# Edits to a nanobody against Armatimonas FMN reductase

Target, FMN reductase from Armatimonas: MRHVTLIATSLDTSSKSQLLARHAATLLAERGIAHTLLDLRDSPELAEPLKQATHVIFAVPIYNYDVNAAAKQVIEDHGDALEGKTVGFLCQAGGQRSYMSILSFANALMLDFRCWIVPRFVYATGNDFDGDTPGENIRHRVAELVDSLLKGTP

Starting nanobody (VHH), numbered sequentially along the chain: EVQLVESGGGLVQPGGSLRLSCAASGFTVSTYNIAWFRQAPGKEREGVSGIHSGYDLTYYADSVKGRFTISSDNAKNTVYLQMNSLRPEDTAVYYCARTKRRIVYSTAPGFYDYWGKGTLVTVSS

The predicted pose of the binder on its target:
């Protein structure tokens, strides 16, 4: 049975990557897909939710052209639990210049843990939000990611 | 001493309404996801609705959307499930449950660590 584990990785209360994860969870609920939402600010236990997952969505802030350190720590500590799983990304950044920065994290997942990387990702900046509300364009892109995640394990 | 006590179950005719209450003690409801599950005879326990008032988050199973409303009264440390337009297929034991620590929410019963004893709802003519 499919189970999607969503992990919001930002430790910063001002980061909007959590809002992307919440929207993706709403879409999974609408599609009747079992899922669990975790936020690293809560210091959750990760082993059991990752073991149960068939699919993982990382919602990450982009810092210094890479994912945040906490996201990297997840795969350092729990990469074996990610082995062979289908992975998608929801990225939030300050500007457009960093849009390719998720690829190093995706590469590590693919090569070290044989993850199946969904061949699209979401990249949002502050202009994609109205306050704490994801705008229509980014909500559409999140829906495309979720649908791709659910359709495709190659 | 974490406890969850359900009340408000009973016998109701189709189209009727009931309000279930989940009174919590030993923790603050606003810091956890509190969910209602139900189990009909011979069926697996299924998620109905949940609320995490700390994240301003509610969710509903598709089968109950538009008919059921979940809410919390944080001053009373209590979660409610208002059930309207009840149908015979809503007949079940309804359980209130709390997520394991530090989960925003989950649709899987295995991620809930404290459960109430349940309250029976029967929808029948």
């Amino acid at each position: 049975m499919r189970h999607v584990t969503l992990i919001a990785t930002s430790l910063d209360t001002s980061s909007k990557s959590q809002l992307l994860a919440r929207h993706a969870a709403t879409l999974l609920a609408e599609r009747g897909i079992a899922h669990t939402l975790l936020d690293l600010r809560d210091s959750p236990e990760l082993a059991e939710p990752l073991k149960q997952a068939t699919h993982v969505i990382f919602a990450v802030p982009i810092y210094n052209y890479d994912v945040n350190a906490a996201a990297k720590q997840v795969i350092e500590d729990h990469g074996d639990a990610l082995e062979g799983k289908t992975v998608g990304f929801l990225c939030q950044a300050g500007g457009q210049r960093s849009y390719m920065s998720i690829l190093s994290f995706a590469n590590a997942l693919m090569l070290d843990f044989r993850c199946w990387i969904v061949p699209r990702f979401v990249y949002a900046t502050g202009n994609d939000f109205d306050g704490d509300t994801p705008g229509e364009n980014i909500r559409h892109r999140v829906a495309e990611l979720v649908d791709s995640l659910l359709k495709g394990t190659p | 001493e974490v406890q969850l006590v359900e009340s408000g179950g009973g016998l109701v005719q189709p189209g009727g309404s009931l309000r279930l209450s989940c009174a919590a003690s030993g923790f603050t409801v606003s810091t956890y996801n509190i969910a209602w599950f139900r189990q009909a005879p011979g069926k697996e326990r299924e998620g109905v609705s949940g609320i995490h008032s700390g994240y301003d988050l509610t969710y509903y199973a598709d089968s109950v959307k538009g008919r059921f409303t979940i809410s919390s009264d944080n001053a009373k440390n209590t979660v409610y499930l208002q059930m309207n337009s009840l149908r015979p297929e809503d007949t079940a034991v309804y359980y209130c449950a709390r997520t394991k620590r530090r989960i925003v929410y989950s649709t899987a019963p295995g991620f809930y660590d404290y459960w109430g004893k349940g309250t029976l709802v029967t929808v029948s003519s």

All structures and binding effects here are model predictions, not experimental findings.

## I103M+F111N

I103M+F111N is predicted to impair binding severely. In the parent's CDR3, I103 rests against target L38, and F111 covers E48, P49 and Q52 on a target helix. The mutant cannot be docked reliably. Methionine is more flexible than isoleucine and asparagine lacks a broad nonpolar face, so either edit could loosen the fit.

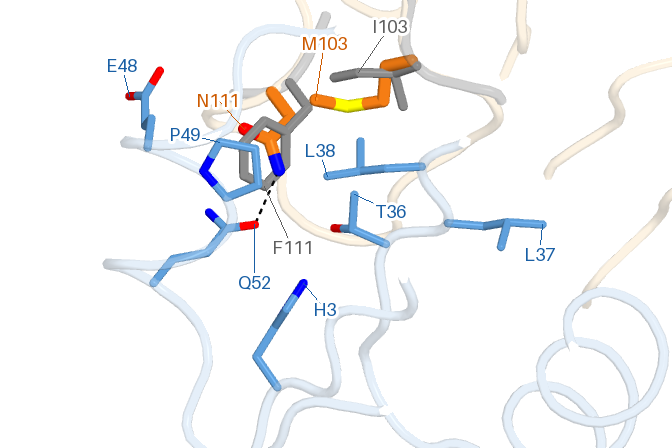
I103M+F111N near target L38, E48, P49 and Q52, with old side chains gray, new ones orange and target residues blue. Throughout, dashed lines are the polar contacts of just the one model drawn; the discussion ignores those that don't recur across predictions.

## S106E+T107Q

With S106E+T107Q, the binder is expected to hold the target much more loosely. The parent's S106 hydrogen-bonds to target T36, while T107 bonds to the backbone of target H35. No dependable pose emerges for the mutant. Longer side chains may be unable to reproduce these short-range bonds to the target strand.

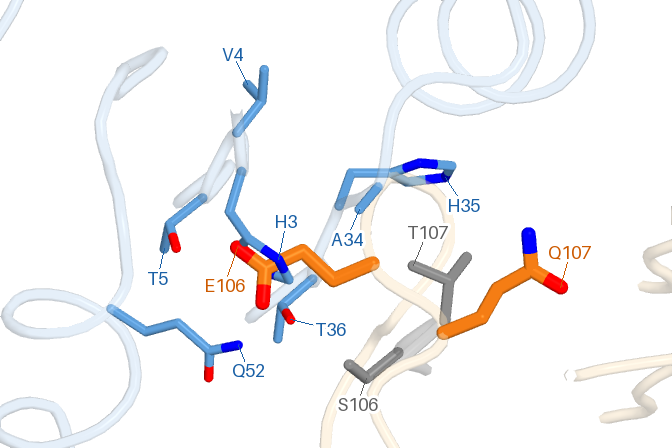
S106E+T107Q laid onto the parent's pose, near target A34, H35 and T36.

## Y55R+F111Y

The predicted verdict on Y55R+F111Y is an impaired binder. In CDR2, Y55 lies against target R22, bonds to it through its own backbone and also hydrogen-bonds to target D42. The mutant's placement is uncertain. Arginine would bring like charge near R22, and the hydroxyl at binder position 111 may fit poorly against the helix.

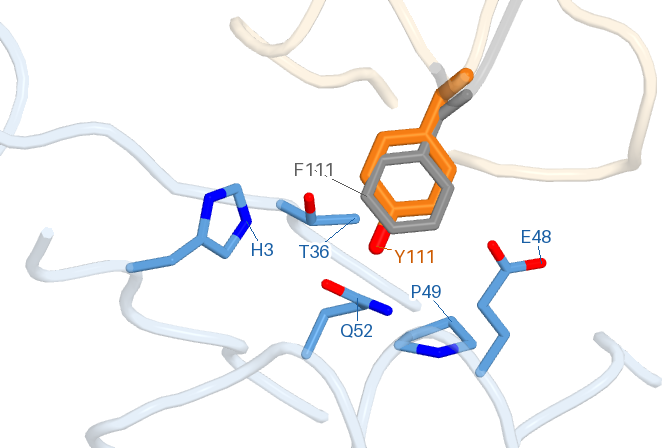
F111Y beside target E48, P49 and Q52.

## V104G+F111S

Predicted binding after V104G+F111S is far worse than the parent's. Binder V104 pairs backbone to backbone with target L37 and contacts L37, L38 and D39. The mutant finds no reliable binding mode, plausibly because both edits remove nonpolar surface and glycine makes the paired segment floppier.

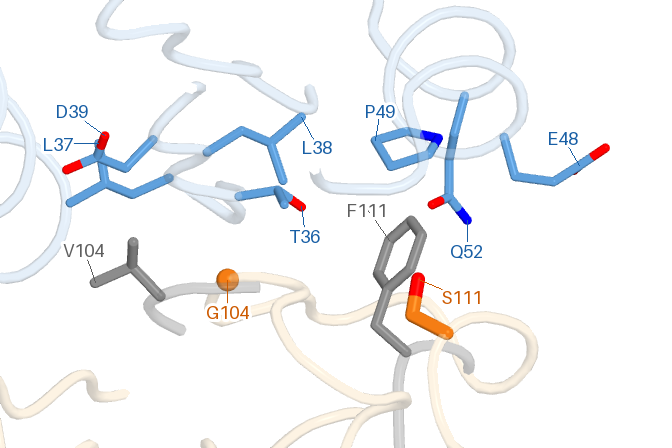
V104G+F111S near target L37, L38, D39, E48, P49 and Q52.

## I103L+T107A

I103L+T107A weakens predicted binding sharply. The parent's contacts from I103 to target L38 and from T107 to target H35 give way to an unresolved pose. Both edits remove β-branching, which favors an extended backbone, and alanine also lacks threonine's hydroxyl. Either loss could matter.

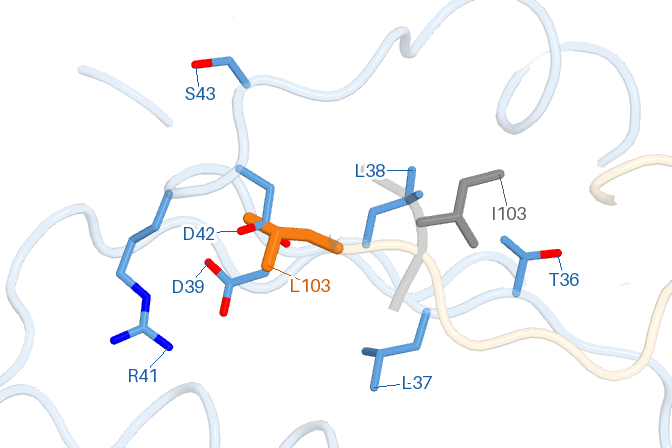
I103L laid onto the parent's pose, near target L37, L38 and D39.

## Y105F+T107S

Once Y105F+T107S is introduced, the modelled binder grips far more weakly. The parent's Y105 contacts target A25, H35 and L37, hydrogen-bonds to H35 and pairs with the L37 backbone. The mutant lacks only a hydroxyl at 105 and a methyl at 107, yet has no trustworthy pose. This pair alone cannot show which loss matters.

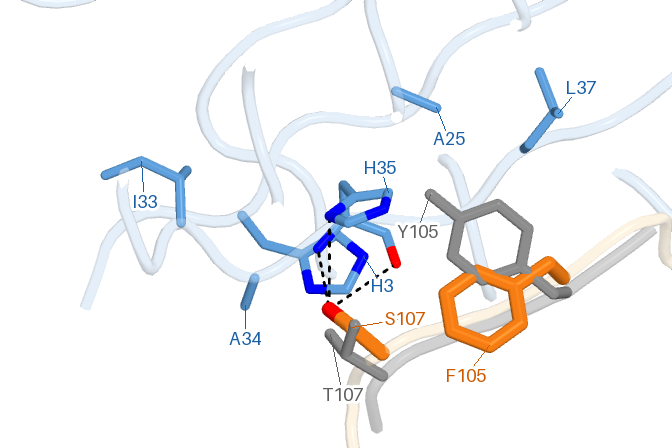
Y105F+T107S near target A25, A34, H35 and L37.

## Y55V+R102Y

For Y55V+R102Y, the computed verdict is a weaker binder. The parent's R102 lies along the target loop D42, S43 and P44 and hydrogen-bonds to the D42 backbone. The mutant's docking is unclear. Tyrosine gives up positive charge near this acidic residue, while valine at 55 offers target R22 less surface.

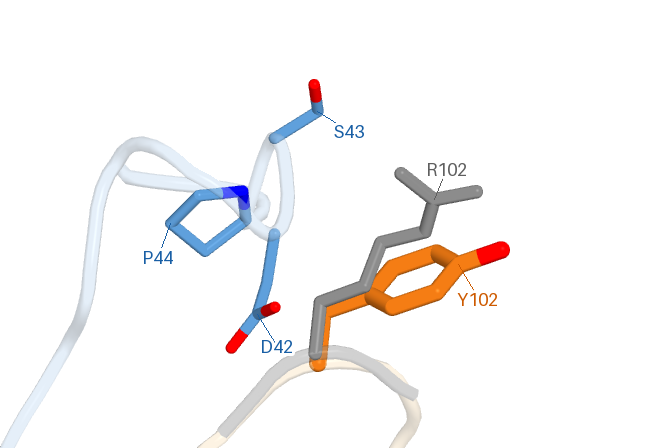
R102Y beside target D42, S43 and P44.

## N33S+Y105F

Predicted binding after N33S+Y105F is far better than the parent's, and this mutant becomes the new parent. Binder position 33, in CDR1, has no stable target contact before or after. F105 still lies against target H35 and pairs with L37, but loses the H35 hydrogen bond and the A25 contact.

Elsewhere in the binder, framework K65 gains a hydrogen bond to the target E30 backbone, T107 reaches target A34, and Y55 loses its bond to target D42. The binder may be settling differently, although neither edit can be credited alone. Since Y105F also appears here, suspicion for the earlier Y105F+T107S result shifts toward T107S.

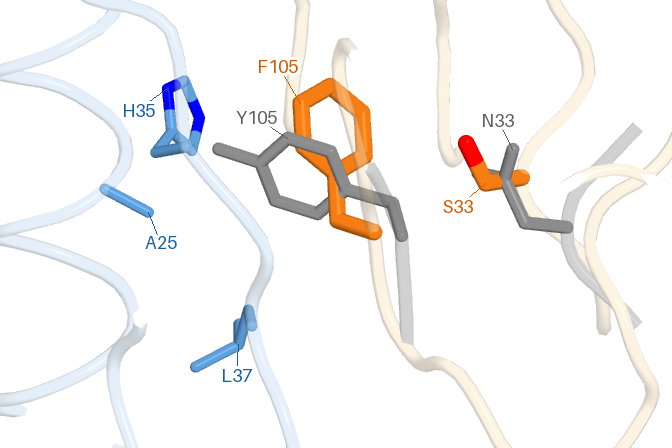
N33S+Y105F, with target A25, H35 and L37 drawn.

## Y55D+L57Y

Y55D+L57Y is predicted to impair binding greatly. In the parent, both binder residues lean on target R22. D55 now forms a salt bridge with it, but Y57 only grazes target A25 and H35, and K65 loses its bond to target E30. The charge pair apparently cannot make up for the lost packing and hydrogen bond.

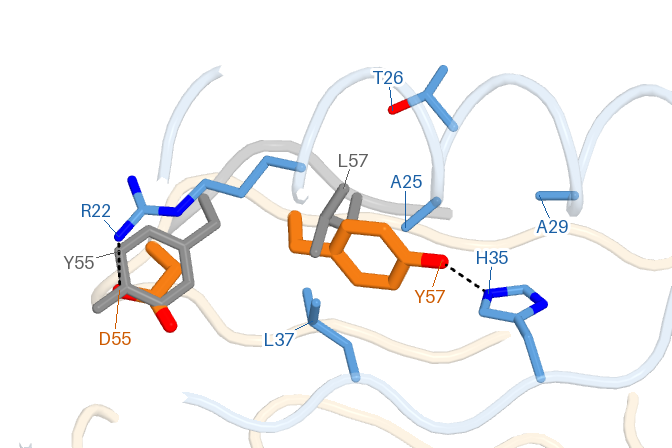
Y55D+L57Y near target R22, A25 and H35.

## T99G+T107S

With T99G+T107S, the binder is expected to bind much less tightly. Binder position 99 has no lasting target contact in either form. S107 keeps the hydrogen bonds to target H35 but loses threonine's packing against A34 and H35, while K65 gains contact with target E30. Both T107S mutants fare badly, suggesting that the methyl matters, though G99 could also loosen CDR3.

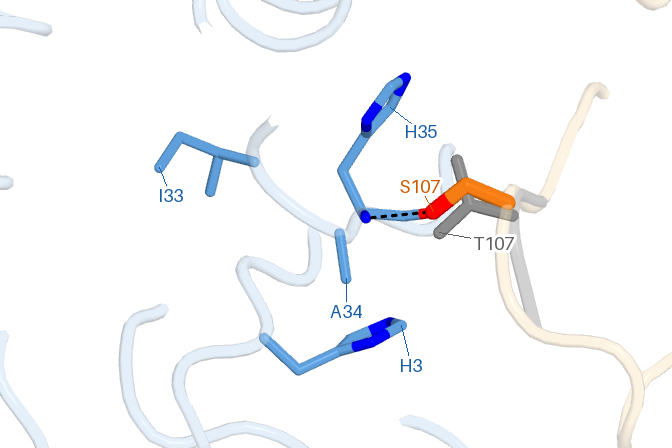
T107S beside target A34 and H35.

## Y55L+T99I

The predicted verdict on Y55L+T99I is an improved binder, which is carried forward as the parent. L55 rests against target R22 as tyrosine did, I99 makes no persistent target contact, and binder Y59 loses its packing against target A29. These contacts do not explain the gain. Leucine may suit the aliphatic stem of R22, or isoleucine may steady CDR3 from within.

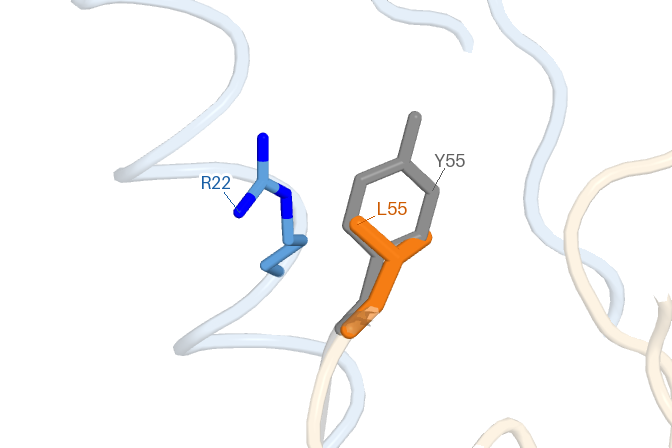
Y55L beside target R22.

## L55T+F105Y

Computed binding after L55T+F105Y falls far below the parent's. T55 still meets target R22, and Y105 keeps the H35 contact and L37 pairing without recovering its original hydrogen bond to H35. Binder F111 loses a contact with target T36. So little changes that the cause is unclear, though both edits add hydroxyls that may be costly to bury.

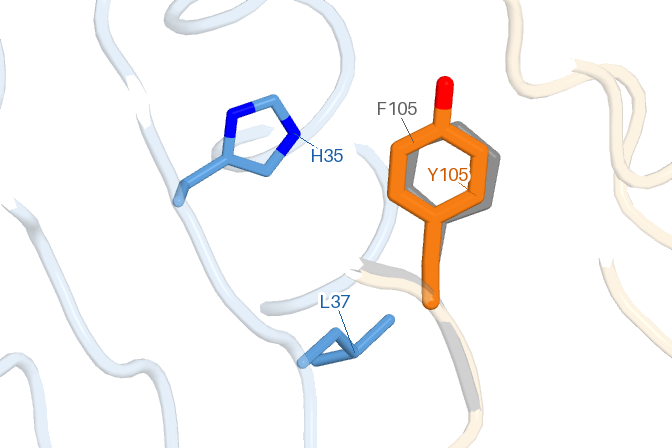
F105Y beside target H35 and L37.

## L57V+F105L

L57V+F105L lowers predicted affinity markedly. Binder L57 brushes target R22, A25, T26 and L37, whereas V57 reaches only R22. L105 keeps the backbone pairing but rests against target L37 instead of H35. A flat ring may suit the histidine better, although the shorter V57 could share the blame.

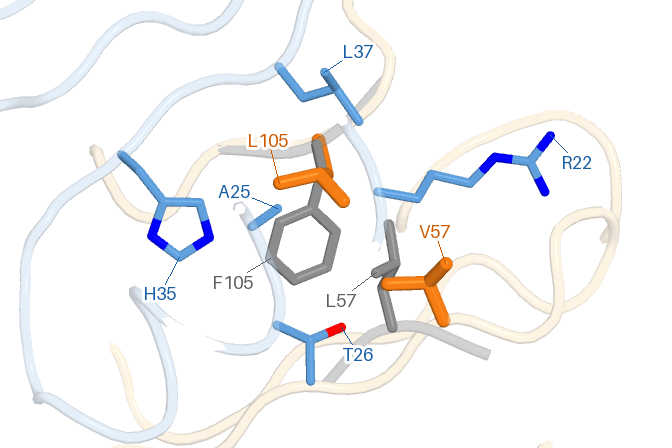
L57V+F105L near target R22, A25, T26, H35 and L37.

## F105L+S106F

Once F105L+S106F is made, modelled binding becomes much looser, and the binder has no well-defined position. The edits remove both the ring beside target H35 and the hydroxyl that bonds to target T36. Phenylalanine may also be too bulky for the space that S106 occupies.

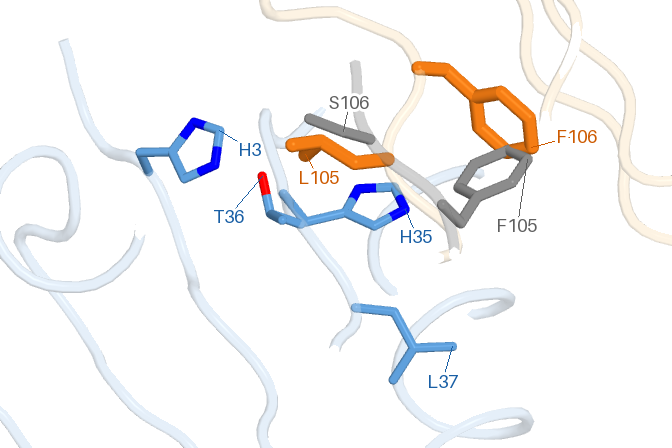
F105L+S106F laid onto the parent's pose, near target H35, T36 and L37.

## L55G+R102N

For L55G+R102N, the prediction is a poorer binder. G55 lets go of target R22, and N102 keeps arginine's contact with target P44 but not with D42. Binder Y59 regains target A29, which seemingly does not offset the surface lost by shortening both side chains.

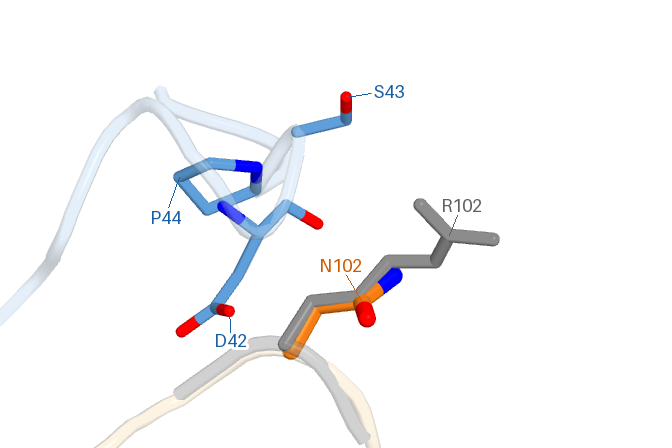
R102N beside target D42, S43 and P44.

## L55I+S106G

Expected binding after L55I+S106G is much worse than the parent's. I55 retains the target R22 contact, but G106 loses the hydrogen bond to target T36 and only skims H35 and T36. Binder L57 gains packing against target A25 and T26, as does Y59 against A29. Losing the serine probably outweighs these gains, though an effect of I55 cannot be excluded.

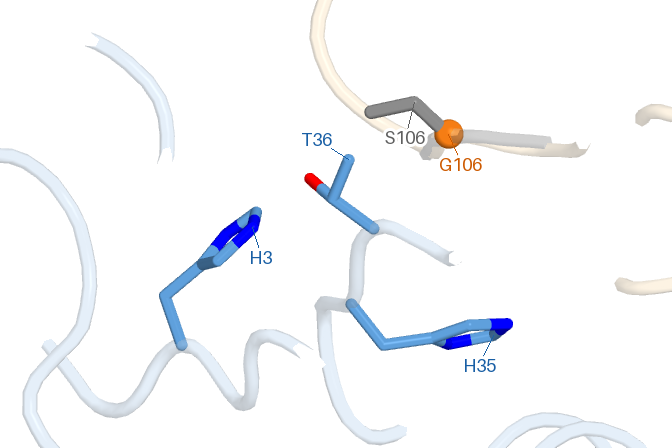
S106G beside target H35 and T36.

## Y59N+R102F

Y59N+R102F is predicted to impair binding substantially. Where Y59 only grazed target A29, N59 hydrogen-bonds to its backbone, but binder K65 loses its own bond there. F102 leaves target D42 and P44 for E45, E48 and P49, and its backbone bonds to target T36. This relocation suggests a shifted, less favorable docking arrangement.

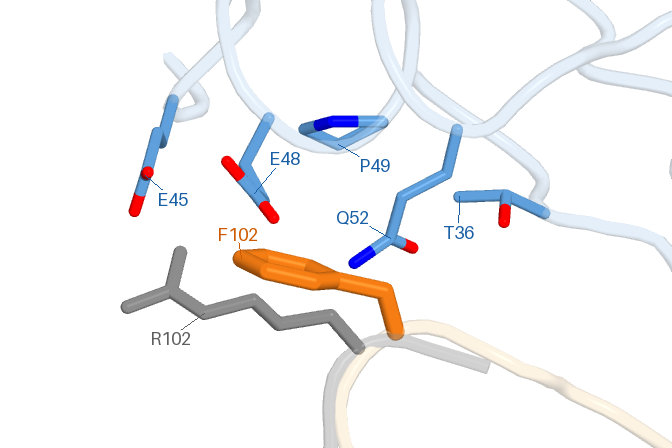
R102F near target T36, E45, E48 and P49, with the parent laid onto the mutant's pose.

## Final design

The best design carries N33S+Y55L+T99I+Y105F. It has a confidently modelled interface and is predicted to bind far better than the starting nanobody.

Final sequence: EVQLVESGGGLVQPGGSLRLSCAASGFTVSTYSIAWFRQAPGKEREGVSGIHSGLDLTYYADSVKGRFTISSDNAKNTVYLQMNSLRPEDTAVYYCARIKRRIVFSTAPGFYDYWGKGTLVTVSS

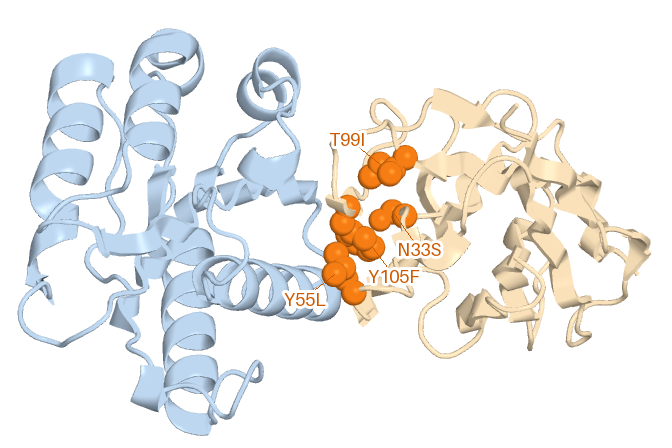
The final complex, with the target pale blue, the binder pale orange and side chains that differ from the start as orange spheres.

## What the target wants from a binder

The predictions favor an extended CDR3 running along the target strand from H35 to L38. Binder V104 and F105 pair with the L37 backbone and T107 with that of H35. The preferred side chains are β-branched and nonpolar at 103 and 104, an aromatic ring at 105 against target H35, a small hydroxyl at 106 for target T36, and threonine at 107 against target A34 and H35.

Around this core, the models favor binder F111 over target T36, E48, P49 and Q52, the long cationic R102 beside target D42 and P44, and L55 against target R22. Framework K65 adds bonds to the target backbone at A29 and E30. S33 and I99 accompany the predicted gains without steady target contact, so any contribution is probably indirect.

The predictions discourage glycine or added bulk in the paired segment, trimming T107, losing the rings at 105 or 111, replacing R102 and putting charge at 55. A new salt bridge or hydrogen bond does not by itself bring better predicted binding. Because every mutant combines two edits, each single-position preference remains an inference.